Mutating a nanobody against an SH3 domain-containing protein

The starting design was a 118-residue nanobody with no reliably predicted position on its target, an SH3 domain-containing protein from Streblomastix strix, possibly represented here by a single domain.

Target sequence: MSISSEYFEAIADYRGVKGDANYIAVMKGDVVRLIKKDKEWLTVQKDGDIGKVPKGILIQKENKISSEDIIGYN

Starting nanobody: EVQLVESGGGLVQPGGSLTLSCAASGFTVSSFAMAWYRQAPGKKRELVAAILGGDSTVYMDSVKGRFTISRDNAKNSVYLQMNSLRAEDTAVYYCARSSYGEYGRSSWGQGTLVTVSS

Predicted complex (target, then binder):
Amino acid sequence: MSISSEYFEAIADYRGVKGDANYIAVMKGDVVRLIKKDKEWLTVQKDGDIGKVPKGILIQKENKISSEDIIGYN
Amino acid sequence: EVQLVESGGGLVQPGGSLTLSCAASGFTVSSFAMAWYRQAPGKKRELVAAILGGDSTVYMDSVKGRFTISRDNAKNSVYLQMNSLRAEDTAVYYCARSSYGEYGRSSWGQGTLVTVSS
Repeated sequence: MSISSEYFEAIADYRGVKGDANYIAVMKGDVVRLIKKDKEWLTVQKDGDIGKVPKGILIQKENKISSEDIIGYN
Repeated sequence: EVQLVESGGGLVQPGGSLTLSCAASGFTVSSFAMAWYRQAPGKKRELVAAILGGDSTVYMDSVKGRFTISRDNAKNSVYLQMNSLRAEDTAVYYCARSSYGEYGRSSWGQGTLVTVSS
């Protein structure tokens, strides 16, 4: 499994689960790197922390190149 | 009281192999996501490999197929087997324990230097 180049932003706080290190905390506005997708969870990296955060509070960061910038080049 | 001690770094020729070890105390390695990071001179520290709950593993693209992260719960230790080493693998390698929620902070070792050179 490869570490992804996809990034997500938290749209709400999540505090993790006390006593369960599989889950990490994020704050609204945090940018995290995707490690692994599961049905209800993303495993993400934030600094030195790696763990699960609910999918429902993460939105994918847009990194598209505008089609205007591409068209006309051959 | 949480301590992580890396060892096994050294000078190795391209194509060679090294095994890094991370001895942990003050916590149980199987209860945390554990990772190896590296930092080359003038570069930011980057995630190399991680071993998650359930022993699933992830690797950066440039080391996939060459490096293997593992842990030995009986020795409370984490390992990084590095094969087919290249000059760009030269860095200080750090073992890290992820924090969990707001109740802890990430813990890091002192680092072990790996130099890949002819």

All structures and outcomes came from computation, and none was measured at the bench. Residues are numbered sequentially along each chain, not by an antibody scheme. Each variant was made by mutating the parent, the best nanobody so far, which was replaced only where stated.

1. The first variant changed glycine 53 to glutamate in the CDR2 loop, and tyrosine 100 to glutamate and glycine 101 to aspartate in CDR3. The original contacts were unknown. With these mutations, the binder was predicted to grip the target worse. It too lacked a dependable pose, so no contact explained the cost of the added acids.

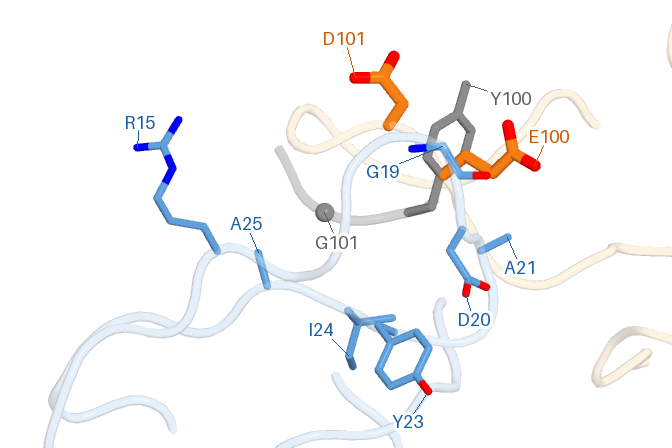
Tyrosine 100 to glutamate and glycine 101 to aspartate near target Arg15, Asp20 and Tyr23, with old side chains gray, new ones orange and target residues blue. Each close-up shows one of several predicted models, with close polar atoms joined by dashes; the discussion ignores those that don't recur across predictions.

2. Valine 58 to isoleucine in CDR2 was paired with serine 98 to phenylalanine in CDR3, again at positions without known contacts. Incorporating these larger side chains reduced predicted affinity. The placement remained uncertain, and neither mutation could be singled out.

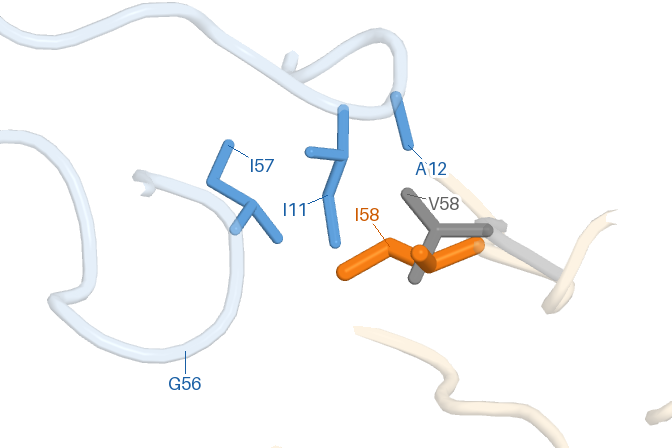
Valine 58 to isoleucine near target Ile11, Ala12 and Ile57, with the old binder laid onto the new pose.

3. Glutamate 102 to tyrosine replaced a CDR3 acid that had no established partner. Given this mutation, the variant was expected to roughly equal the parent in binding. It did adopt a defined pose, with Tyr102 lying against target Arg15 and Ala25 and sharing a backbone hydrogen bond with Arg15, but these contacts brought no clear advantage.

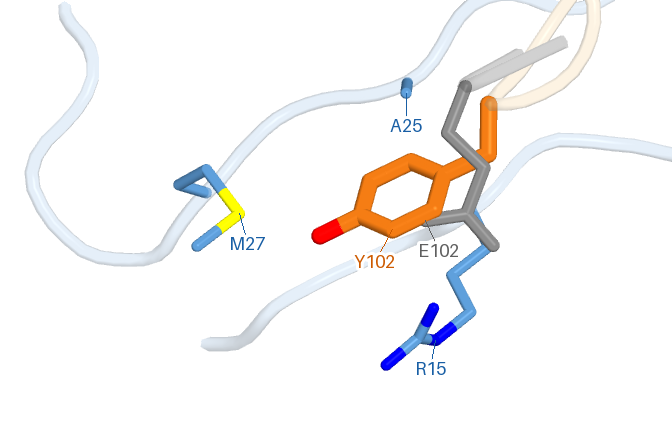
Glutamate 102 to tyrosine beside target Arg15, Ala25 and Met27.

4. Serine 99 to glycine removed a CDR3 side chain whose surroundings were unresolved. After this mutation, the modelled binder held the target more tightly than the parent did. The Gly99 backbone hydrogen-bonded to target Asp49, perhaps because the small, flexible glycine let the loop approach closely. This variant became the parent.

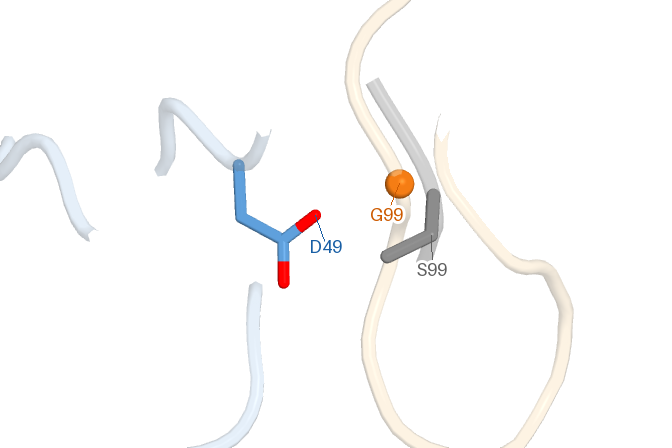
Serine 99 to glycine beside target Asp49.

5. Serine 98 to phenylalanine was next made alone. Ser98 had rested on target Ile50 and hydrogen-bonded to its backbone. With phenylalanine, the binder was predicted to grip far worse. No reliable pose remained, probably because the ring lacked serine's hydroxyl and needed more room than the target strand allowed.

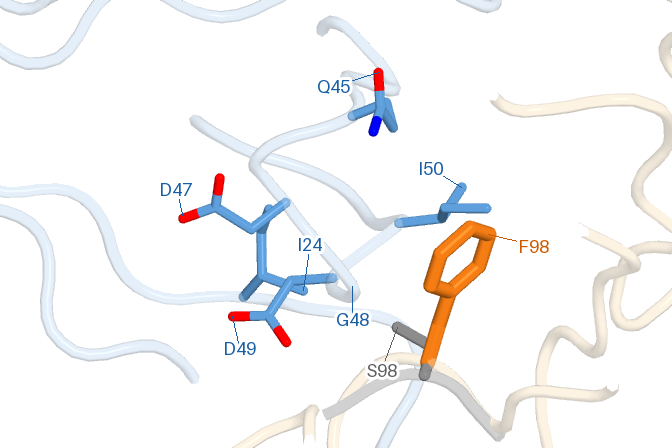
Serine 98 to phenylalanine near target Gln45, Asp49 and Ile50, with the variant laid onto the earlier pose.

6. Tyrosine 100 to arginine replaced a ring that lay against Ala21 in a target loop. Incorporating it lowered computed affinity. The binder's position became uncertain, suggesting that a flexible, charged chain was a poor partner for alanine's methyl group.

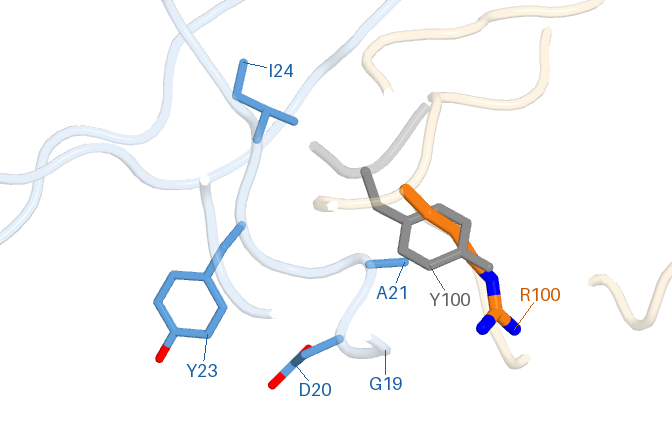
Tyrosine 100 to arginine near target Asp20, Ala21 and Tyr23.

7. Alanine 33 to valine in CDR1 accompanied valine 58 to tyrosine. Ala33 had touched target Ile50, and Val58 target Met1, Ile3 and Ile35. Given both mutations, the variant was expected to far surpass the parent in binding. Val33 stayed on Ile50, while Tyr58 kept Ile35 and hydrogen-bonded to target Arg33. Binder Leu52 and Ser56 gained packing against target Thr43 and Lys36, respectively, and Gly99 gained a backbone hydrogen bond with target Gly48. Binder Leu47 and Tyr59 lost their contacts with the target's N-terminus. The nanobody seemed to settle more fully onto the strands, although neither mutation could be credited alone. This variant became the parent.

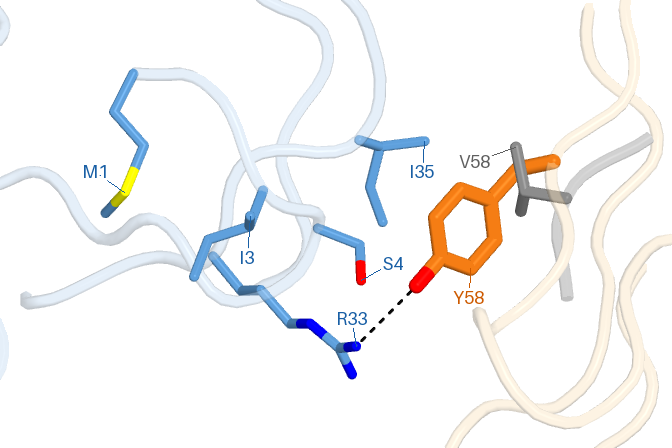
Valine 58 to tyrosine among target Met1, Ile3, Arg33 and Ile35.

8. Leucine 52 to threonine in CDR2 came with tyrosine 103 to aspartate in CDR3. Leu52 had met target Thr43, and Tyr103 target Val17 and Lys18. After these mutations, the binder was predicted to hold on far more loosely than the parent. It had no settled pose. Both replacements were smaller and more polar, so either might have removed useful packing.

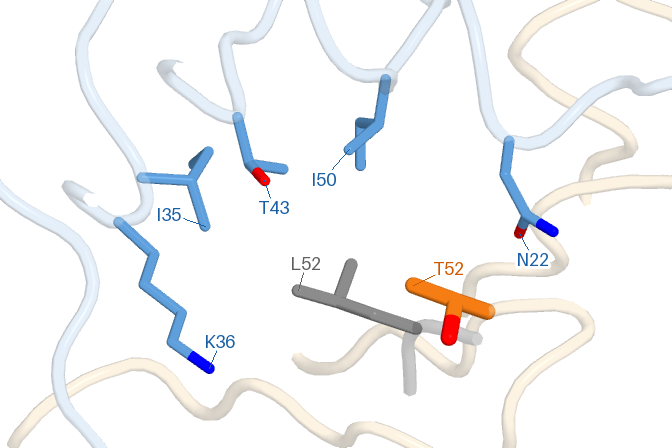
Leucine 52 to threonine near target Lys36, Thr43 and Ile50.

9. This variant combined phenylalanine 32 to tyrosine in CDR1, tyrosine 100 to arginine and glutamate 102 to aspartate. Both rings had touched target Ala21, and Glu102 had formed a salt bridge with target Arg15. With these mutations, the modelled binder gripped far worse and could not be placed reliably. Arg100 had already been unfavorable alone, and the shorter aspartate may also have struggled to reach Arg15.

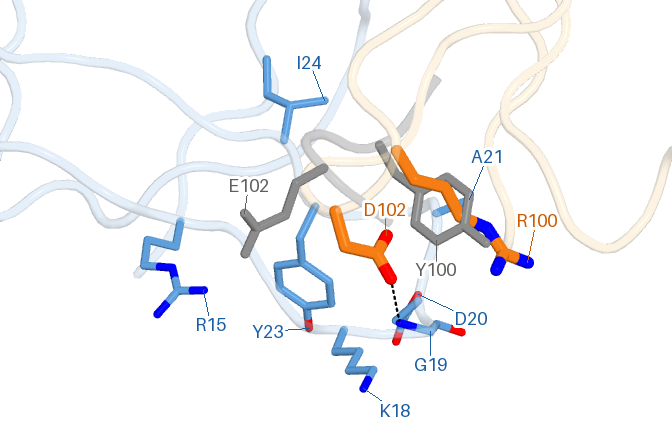
Tyrosine 100 to arginine and glutamate 102 to aspartate near target Arg15, Asp20 and Ala21.

10. Glycine 53 to isoleucine added a side chain where the backbone had hydrogen-bonded to target Asn22. Incorporating it left predicted affinity about the same. Ile53 lay against target Ala21 and Asn22, and the binder's framework Tyr37 gained a hydrogen bond to the backbone of target Asp47. These gains may merely have offset the lost bond.

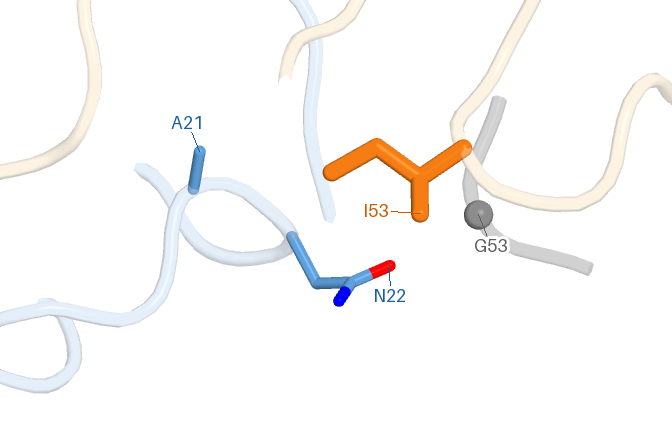
Glycine 53 to isoleucine beside target Ala21 and Asn22.

11. Tyrosine 100 to arginine was repeated alone in the current parent, where the ring still touched target Ala21. Given this mutation, the variant was expected to fall far short of the parent in binding. The pose again became uncertain, implying that the contacts gained along the strands could not compensate for this substitution.

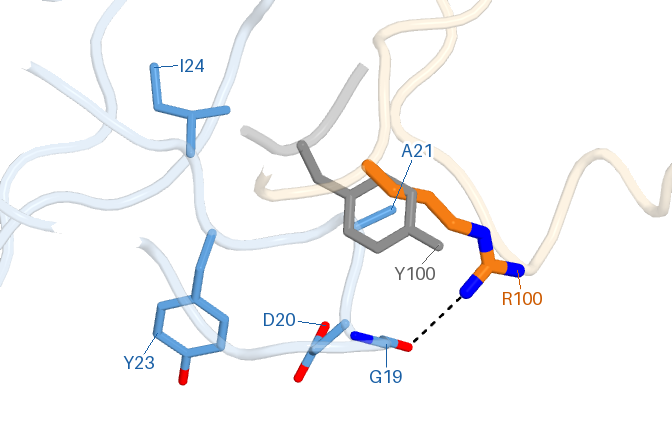
Tyrosine 100 to arginine near target Gly19, Asp20 and Ala21.

12. Serine 56 to glutamate in CDR2 joined glutamate 102 to serine and tyrosine 103 to aspartate. Ser56 had hydrogen-bonded to target Lys36, Glu102 had paired with target Arg15, and Tyr103 had touched target Val17 and Lys18. After these mutations, the predicted hold was far looser than the parent's. No dependable pose emerged. Any attraction between Glu56 and the lysine apparently failed to make up for the disrupted contacts.

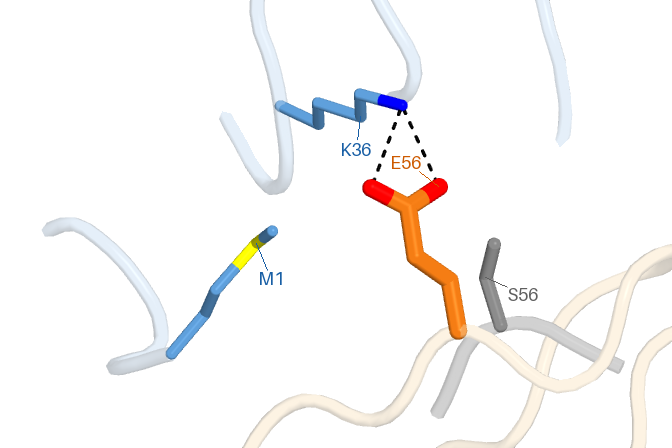
Serine 56 to glutamate near target Met1 and Lys36.

13. Valine 33 to leucine, leucine 52 to arginine and tyrosine 100 to glutamate altered the partners of target Ile50, Thr43 and Ala21, respectively. With all three, the binder was predicted to grip far worse, and its placement was unresolved. Charges at two packing positions were a plausible cause, with Arg52 possibly repelled by target Lys36.

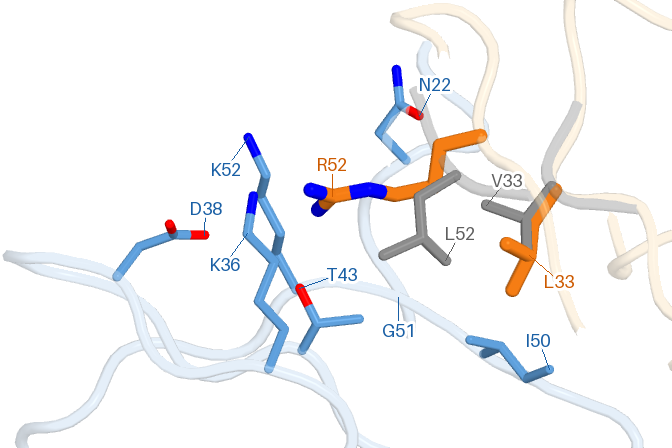
Leucine 52 to arginine and valine 33 to leucine near target Lys36, Thr43 and Ile50, with the variant laid onto the earlier pose.

14. Valine 33 to leucine and glutamate 102 to tyrosine changed the residues facing target Ile50 and Arg15. Incorporating them greatly reduced computed affinity. Leu33 touched target Asn22 as well as Ile50, Tyr102 rested on target Ala25 without the salt bridge, and binder Ser56 lost its packing against target Lys36. Tyr102 had been neutral in the starting design, so either the salt bridge mattered more in this parent or the longer leucine disturbed the fit, or perhaps both.

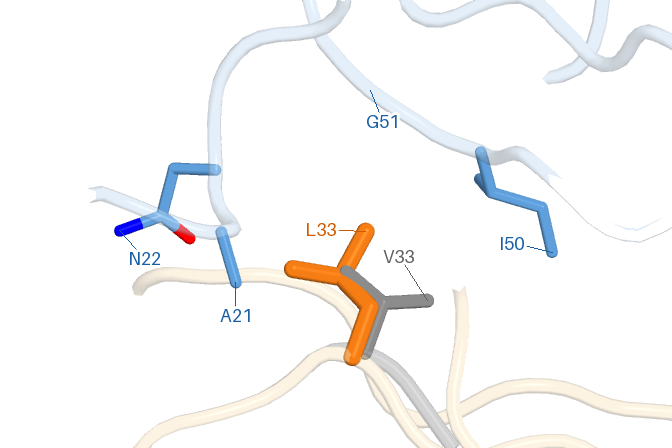
Valine 33 to leucine near target Asn22 and Ile50.

15. Serine 56 to glutamine, glycine 99 to leucine and tyrosine 100 to phenylalanine replaced the partners of target Lys36, Gly48 and Ala21, respectively. Given these mutations, the variant was expected to bind far less well than the parent. It lacked a clear pose. Leucine may have crowded the close backbone contact at position 99, although the other mutations could also have contributed.

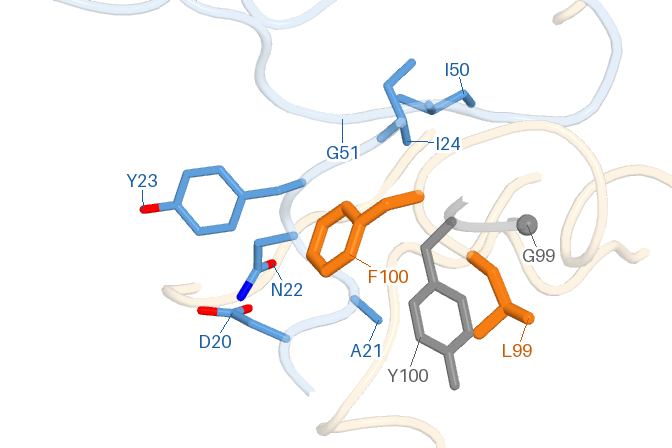
Tyrosine 100 to phenylalanine and glycine 99 to leucine near target Ala21, Tyr23 and Ile50, with the variant laid onto the earlier pose.

16. Tyrosine 58 to phenylalanine came with tyrosine 100 to lysine and serine 106 to proline in CDR3. Tyr58 had engaged target Arg33 and Ile35, Tyr100 target Ala21, and Ser106 target Gly48. After these mutations, the modelled binder held on much more loosely than the parent, with no trustworthy placement. The missing hydroxyl at 58, the charge at 100 and proline's constrained backbone were all possible causes.

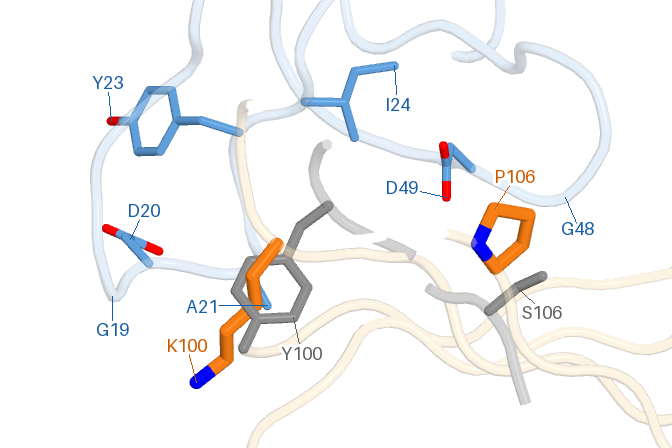
Tyrosine 100 to lysine and serine 106 to proline near target Ala21, Gly48 and Asp49.

17. Glycine 53 to glutamine changed the residue whose backbone bonded to target Asn22. With this mutation, the binder was predicted to grip worse. Gln53 touched and hydrogen-bonded to Asn22, and binder Tyr37 bonded to the backbone of target Asp47. These contacts did not explain the decline, though immobilizing and desolvating a long polar side chain may have been costly.

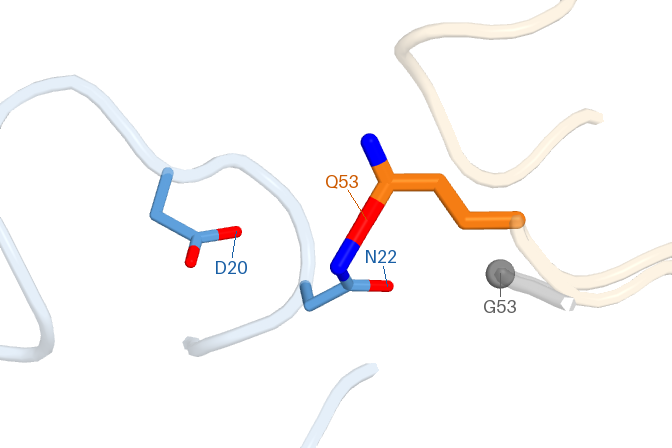
Glycine 53 to glutamine beside target Asp20 and Asn22.

18. Phenylalanine 32 to tyrosine and glycine 53 to isoleucine were combined with glycine 104 to threonine in CDR3. Phe32 had touched target Ala21, Gly53 had bonded to target Asn22, and Gly104 had no consistent partner. Incorporating the three boosted predicted affinity. Tyr32 kept Ala21, Ile53 covered Ala21 and Asn22, and Thr104 made no lasting contact. Binder Tyr37 and Gly101 gained hydrogen bonds to the backbones of target Asp47 and Tyr23, respectively, and Tyr100 reached target Asp20, while Tyr103 left target Val17 and Lys18. Since Ile53 alone had been neutral, the gain probably required at least one of its companions, perhaps through a shift in CDR3. All three were kept.

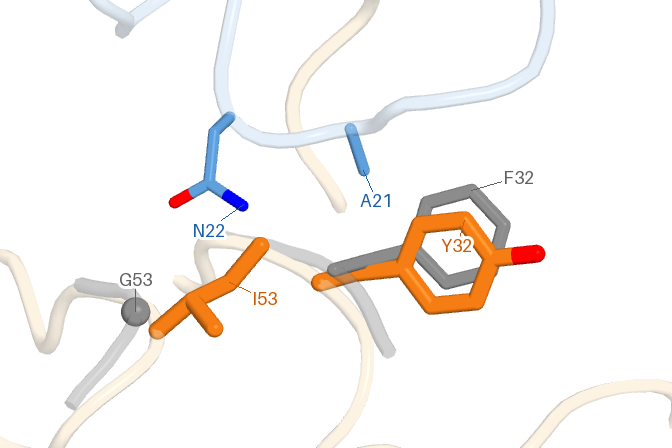
Glycine 53 to isoleucine and phenylalanine 32 to tyrosine beside target Ala21 and Asn22.

Variant 18 was the best design, with a confidently modelled interface and far better predicted binding than the start. It had acquired Tyr32, Val33, Ile53, Tyr58, Gly99 and Thr104.

Final nanobody: EVQLVESGGGLVQPGGSLTLSCAASGFTVSSYVMAWYRQAPGKKRELVAAILIGDSTYYMDSVKGRFTISRDNAKNSVYLQMNSLRAEDTAVYYCARSGYGEYTRSSWGQGTLVTVSS

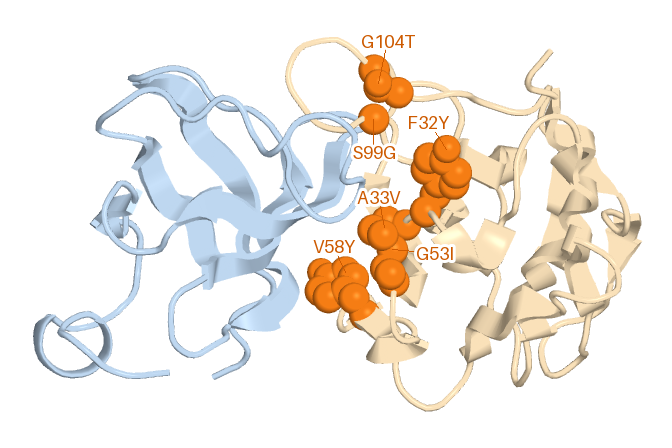
The final complex, with the target pale blue, the binder pale orange and side chains that differ from the start as orange spheres.

Along the target's strands, the predictions favored hydrophobic packing edged with hydrogen bonds: binder Val33 and Leu47 on target Ile50, Leu52 on target Thr43, Ser56 at target Lys36, and Tyr58 across target Arg33 and Ile35. In CDR3, they favored the small Ser98 and Gly99 for close bonding to target residues 48 to 50, and the acidic Glu102 opposite target Arg15. Around target Ala21, they favored the uncharged packing side chains of binder Tyr32, Ile53 and Tyr100.

Single mutations gave the firmest support to Ser98, Gly99 and Tyr100, and argued against a bulky ring at binder position 98, arginine at 100 and glutamine at 53. Combined mutations suggested, less certainly, avoiding other charges at 100, polar residues at 52, larger side chains at 33 and 99, and loss of the salt bridge at 102.